Q: What is the target, and what is the starting design?

A: The target is a peroxiredoxin from Caldimonas thermodepolymerans, possibly one domain of it, and the design is an 84-residue helical minibinder. All structures and binding effects here are computed, not measured.

Target: MSQDPRELVVLVTRGTDHELSSVAFTIACGGITAGLKVTAFLTSAAVDLVRRNAADMAHVPPLDPLRQLMTDFMARGGTIIACPPCVKASGYTQADFIDGVEVAGASVIHEKFRNGAASLSF

Starting binder: HHHHHHHSSSDDDDADEAEDFANAFKIIFRAAVEMMRQGHSPEEIREQARELIDELGIDDEFARELLDGVIDWYAERLARRQQS

Folding the sequences together gives this model.
Amino acid sequence: MSQDPRELVVLVTRGTDHELSSVAFTIACGGITAGLKVTAFLTSAAVDLVRRNAADMAHVPPLDPLRQLMTDFMARGGTIIACPPCVKASGYTQADFIDGVEVAGASVIHEKFRNGAASLSF
Amino acid sequence: HHHHHHHSSSDDDDADEAEDFANAFKIIFRAAVEMMRQGHSPEEIREQARELIDELGIDDEFARELLDGVIDWYAERLARRQQS
């Protein structure tokens, strides 16, 4: 392929107890399998998804457990970004998060959309 | 005529093109997950999903590639679970 891979931004807004959080990361993993560059952007309640131990019991069968989906996503090159105002409002710091999560503002996401990234919201 | 004044904005505006794609894809994915729950094969799920894409009039190569990627990911996960 002579071109950069098309980007997909998966916007996640729900907490650990919502089935859509597991759906979002399943689709994000599938996007990587399809050869896309995938970024998951977490806002609102979804910031809690990356807090250590917060998602350990979240499982929507027959999908994989949510934490496993997230760690597999990152291990395969996926990027997880948490929204800074949402992180601050929750009282967390990056030390509270699982390894590999970035904290960066929406301008990073807007730049991806300006460059033609597709998006799906959950 | 004041009750007409923009009270329907949430319904009218949410029919835009970006939301239509996202909703259609989510519907197809939810159908695929239900087939997975029923024990259908990845091949059967892929055929049904492509039929739904055609019915919805979504001739979008990106949507097809993404859906194939999701189904392939799920098939890999099923195979790993059955090897335990």

Q: How does the binder sit?

A: It docks through helices 1 and 3. On helix 1, F21, F25 and K26 meet the target's L120–F122 strand, F29 lies on the target helix around I27, R30 pairs with the target's E19, and V33 and R37 reach the target loop at P62. On helix 3, F62, L66 and V70 cover a patch including the target's L8, I27 and L36. W73 rests against the target's C29, D72 and R76, while R77 and R81 form salt bridges with its D64.

Q: Characterise the binding outcome of R30H+V33A+F62M+G69I.

A: Impaired binding is predicted, with no reliable pose. The substitutions replace helix 1's partners for the target's E19 and P62, remove a helix 3 ring from its R6, L8, L36 and A118, and add bulk near its G30. Lost packing or crowding could be responsible, but their effects cannot be separated.

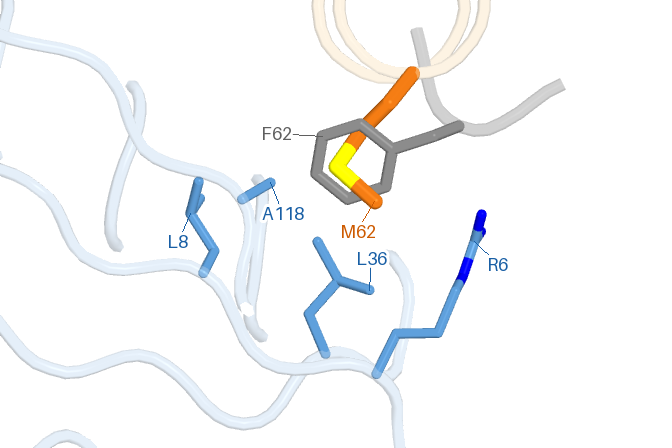
F62M beside the target's R6, L8, L36 and A118, with the old side chain gray, the new one orange and target residues blue. Dashes in these pictures mark polar contacts in a single prediction; the discussion ignores those that don't recur across predictions.

Q: In terms of binding, is W73Y+R77M an improvement or a regression over the running best?

A: A predicted improvement, and it becomes the running best. On helix 3, Y73 keeps tryptophan's packing on the target's C29 and R76, adds its L69 and hydrogen-bonds to its D72. M77 gives up a salt bridge but packs on the target's L63 and D64, while the binder's R80 takes over the charge pairing. A few hydrophobic contacts fade elsewhere, so the pair plausibly wins by better matching this partly polar surface.

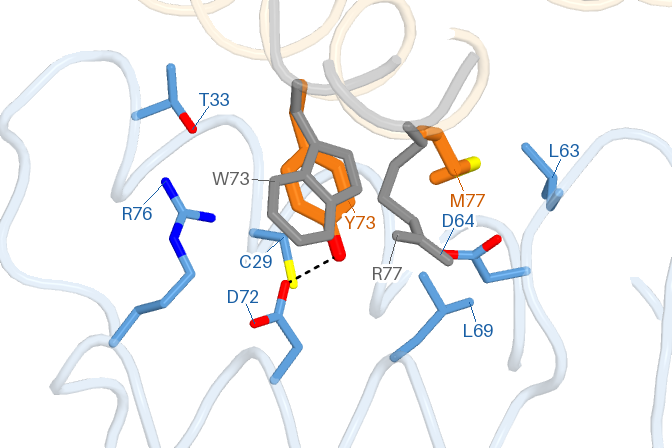
W73Y+R77M with the target's C29, L63, D64, L69, D72 and R76.

Q: Can you help me understand how G69Y+Y74D affects recognition of the target?

A: Recognition is predicted to suffer greatly, and no dependable complex emerges. On helix 3, G69 lies close to the target's G30, T33 and A34, where a ring may not fit. Y74D also puts a charge where a ring brushed the target's P62. Either could be costly.

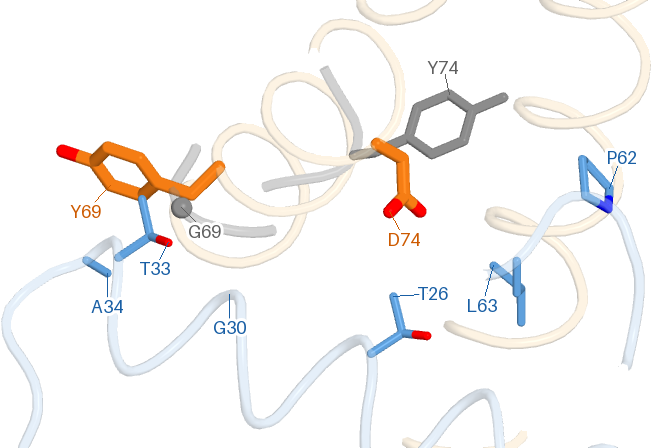
G69Y+Y74D near the target's G30, T33, A34 and P62.

Q: What does F25Y+E76Y do to the binder's affinity?

A: Nothing meaningful; predicted affinity holds steady, and the running best stays. Y25 on helix 1 loses phenylalanine's packing on the target's L120, while position 76 on helix 3 goes from grazing the target's T33 to grazing its D72. New packing by the binder's R30 and R81 may compensate.

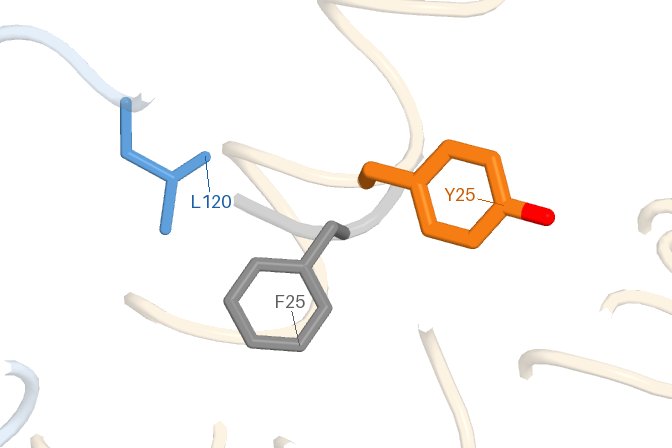
F25Y beside the target's L120.

Q: Characterise the binding outcome of F62Y+L66V+D72N+Y73E.

A: Severely impaired in the prediction, with no trustworthy placement. Along helix 3, the mutant adds a hydroxyl near the target's L36, shortens the side chain covering its L8 and neutralises a peripheral charge. It also swaps Y73's ring for an acid near the target's D72. Repulsion there is plausible, though not isolated.

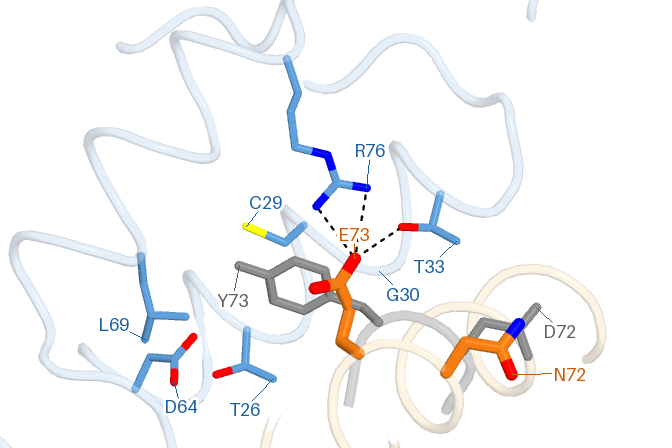
Y73E+D72N with the target's C29, T33, L69 and R76.

Q: Is R37Q+R81Q an improvement or a regression?

A: Neither; it is modelled on par and is not kept. Q37 on helix 1 loses arginine's contacts with the target's E19 and P62. Q81 on helix 3 still hydrogen-bonds to the target's P62 backbone and replaces the D64 salt bridge with a hydrogen bond, suggesting that a neutral donor can serve here.

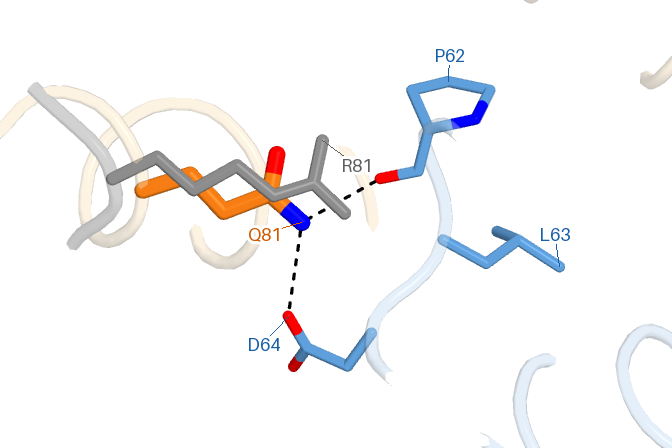
R81Q beside the target's P62, L63 and D64.

Q: How does R81V affect recognition?

A: Predicted recognition suffers. Arginine bonds to the target's P62 and L63 backbone and to its D64, whereas valine makes no lasting contact. The binder's R37 also slips off that proline. This lone substitution suggests that the loop needs a polar side chain with reach.

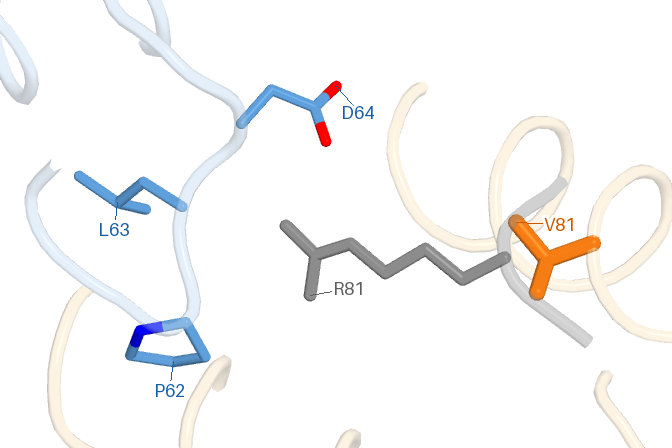
R81V beside the target's P62, L63 and D64.

Q: What does F25M do to affinity?

A: It raises predicted affinity and is carried forward. Both side chains pack on the target's L120, and the binder's F29 even loses touch with the target's V23. Flexible methionine may fit the strand better, but the contacts do not explain the gain.

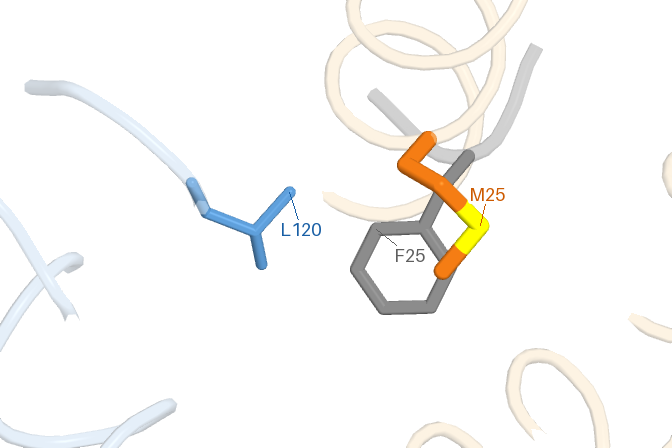
F25M against the target's L120.

Q: Characterise the binding outcome of M25R+F29L+M77L+R81N.

A: Impaired binding is expected. On helix 1, R25 only skims the target's L120, and position 29 shifts from the target's I27 to that same leucine. On helix 3, L77 keeps methionine's partners, but N81 loses the bonds to the target loop. Asparagine may be too short, consistent with R81V, though the other substitutions could contribute.

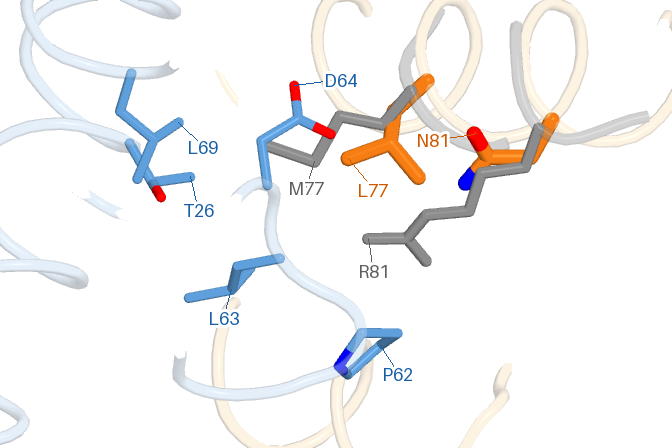
M77L+R81N near the target's P62, L63 and D64.

Q: Is Y73M+R81Y an improvement or a regression?

A: A large predicted regression. M73 keeps only the target's C29, losing its L69, D72 and R76. Y81 packs on the target's P61 and P62 but makes none of arginine's polar bonds. Two helix 3 anchors seem to weaken together.

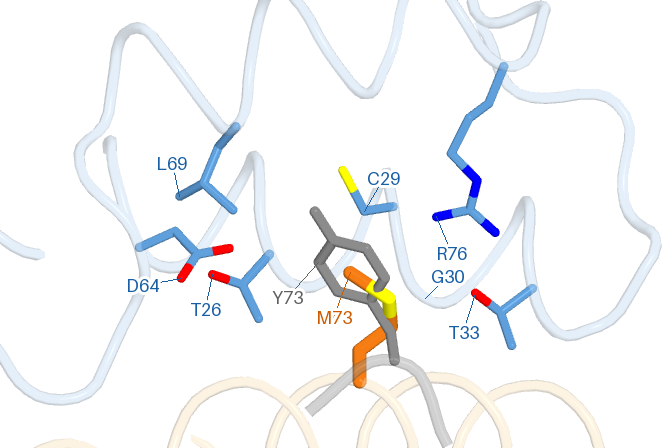
Y73M with the target's C29, L69 and R76.

Q: What happens to recognition with D72Y+Y74V?

A: It suffers in the model. On helix 3, Y72 turns a glancing contact with the target's T33 into packing, while V74 leaves the target's P62 and just brushes its T26. Helix 1 gains packing, but the binder's R37 loses its salt bridge to the target's E19. Added contacts need not mean a better fit.

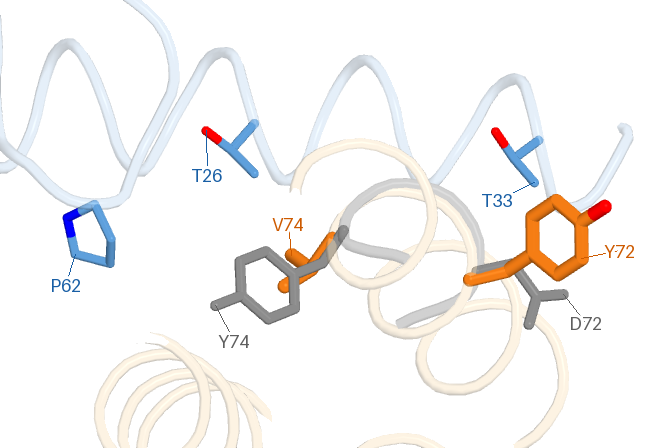
D72Y+Y74V near the target's T26, T33 and P62.

Q: What does D11P+A22Q do to affinity?

A: It raises computed affinity, giving a new running best. Neither helix 1 position had a steady target contact, and P11 still has none. Q22 now reaches the target's L120, and the binder's K26 regains a hydrogen bond to the target's S121 backbone. Better engagement of that strand is a likely reason, though proline could contribute indirectly.

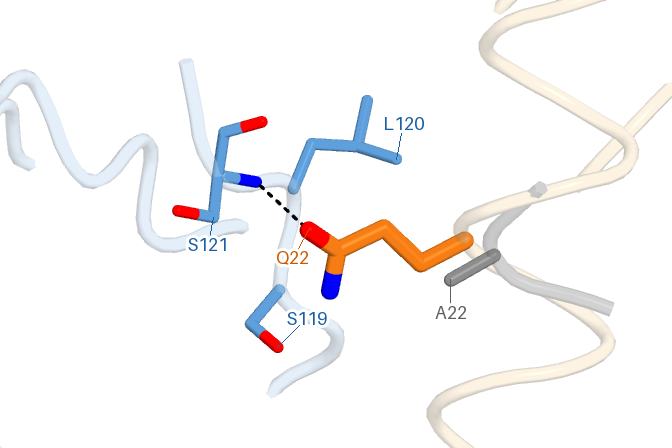
A22Q beside the target's S119, L120 and S121.

Q: Characterise the binding outcome of M77I+R80H.

A: Predicted binding is impaired. On helix 3, I77 keeps the target's D64 but loses its L63, and H80 forfeits salt bridges to the target's D64 and D72. Shorter, mostly uncharged histidine probably suits these acids poorly. A new bridge from the binder's E76 to the target's R76 does not make up the difference.

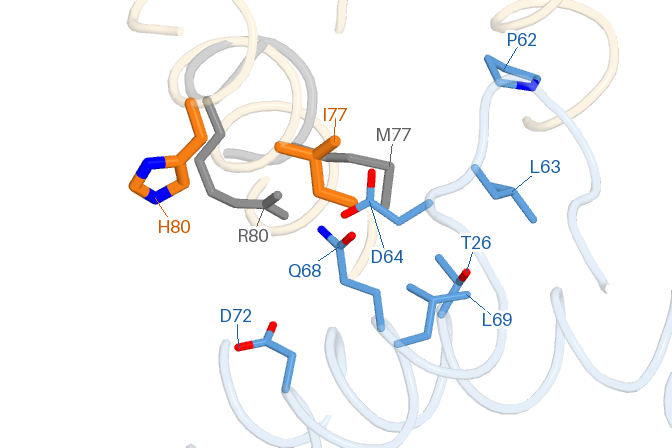
M77I+R80H with the target's L63, D64 and D72.

Q: Is K26L+V33L+R37Q+S84Q an improvement or a regression?

A: An improvement by prediction, and all four are carried forward. On helix 1, L26 trades the backbone hydrogen bond for packing on the target's F122, and position 33 moves from the target's V23 to its L63. Q37 gives up the salt bridge with the target's E19 to hydrogen-bond to its P61 backbone and pack on its P62. The terminal Q84 stays unengaged. Extra hydrophobic coverage may help, but no substitution earns the credit alone.

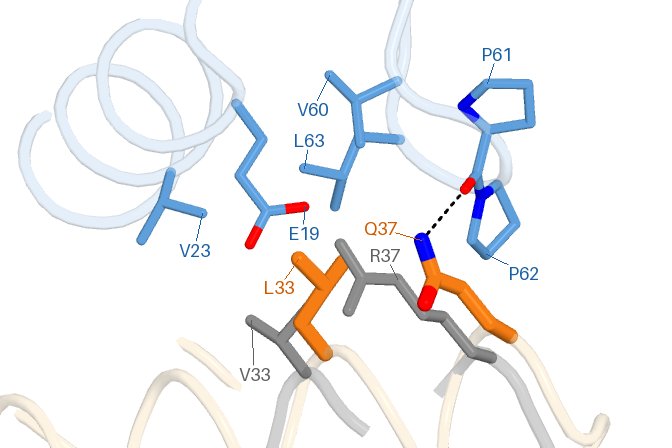
R37Q+V33L with the target's E19, V23, P61, P62 and L63.

Q: How does S9A+E65L affect recognition?

A: Predicted recognition looks essentially the same, so the running best stands. Position 9, in a loop, has no steady contact either way. L65 on helix 3 packs on the target's A34, which glutamate only grazed, but this peripheral contact seems to add little.

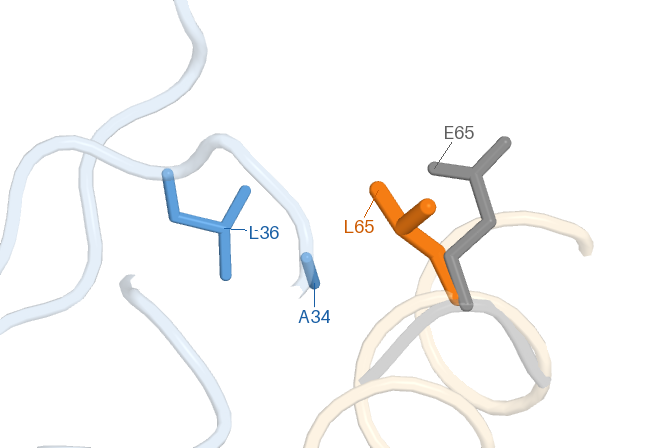
E65L beside the target's A34 and L36.

Q: What does E65V+V70F do to affinity?

A: Nothing meaningful is predicted, and it is not adopted. V65 skims the target's A34 and L36. Further along helix 3, F70 keeps the target's I27 and trades its G30 for T26, while the binder's L66 loses hold of that isoleucine. The packing seems redistributed without gain.

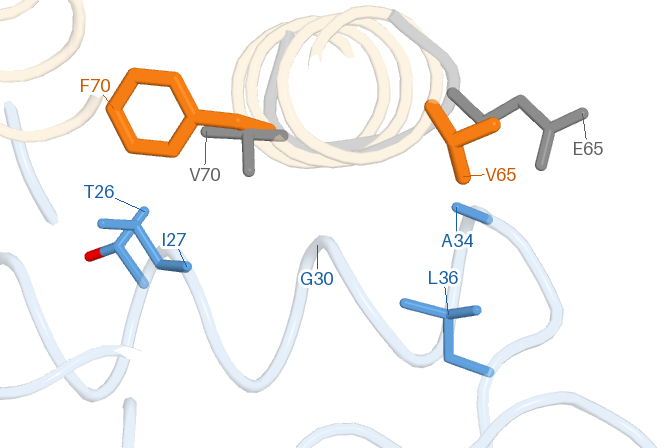
E65V+V70F with the target's T26, I27, G30, A34 and L36.

Q: Characterise the binding outcome of S9A alone.

A: Unchanged in the prediction, so serine stays. Neither side chain engages the target from this loop. This also suggests that E65L was close to neutral in the earlier pair.

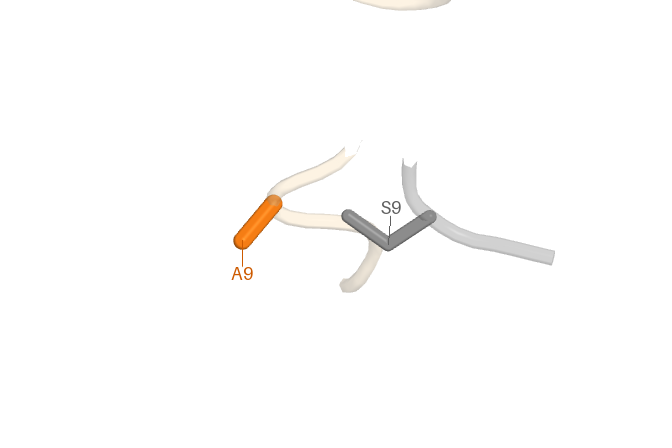
S9A, with the old binder laid onto the new pose and no target residue close enough to draw.

Q: Which design is best overall?

A: The one carrying D11P+A22Q+F25M+K26L+V33L+R37Q+W73Y+R77M+S84Q. It is predicted to bind far better than the start, with a confidently modelled interface.

Final binder: HHHHHHHSSSPDDDADEAEDFQNAMLIIFRAALEMMQQGHSPEEIREQARELIDELGIDDEFARELLDGVIDYYAEMLARRQQQ

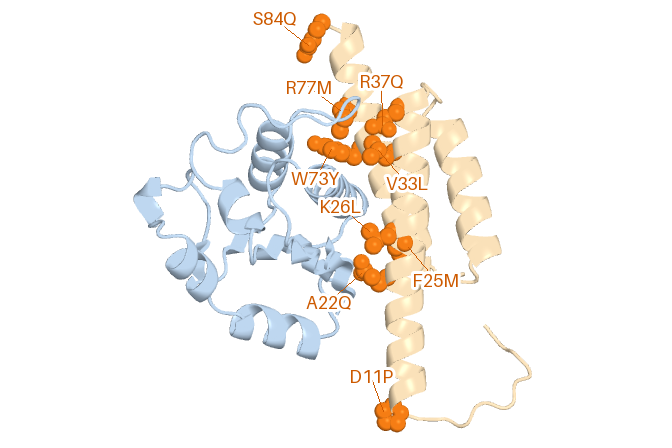
The final complex, target pale blue and binder pale orange, with side chains that differ from the start as orange spheres.

Q: What does this target want from a binder?

A: The predictions favor a hydrophobic centre with well-placed polar groups around it. On helix 1, that means M25 and L26 against the target's L120 and F122, F29 on its I27 and L33 on its L63. Glutamines at 22 and 37 hydrogen-bond to the target's backbone at S121 and P61.

On helix 3, they favor keeping F62, L66 and V70 over the target's nonpolar patch, and Y74 by its P62. Position 73 suits a ring that can also hydrogen-bond to the target's D72. The target's L63 and D64 suit methionine at 77, arginine at 80 and a long polar donor at 81, arginine or possibly glutamine.

The clearest thing to avoid is a short or nonpolar side chain at 81. Bulk at 69, loss of the ring at 73 or 74, and histidine at 80 also look unfavorable, although each appears only alongside other substitutions.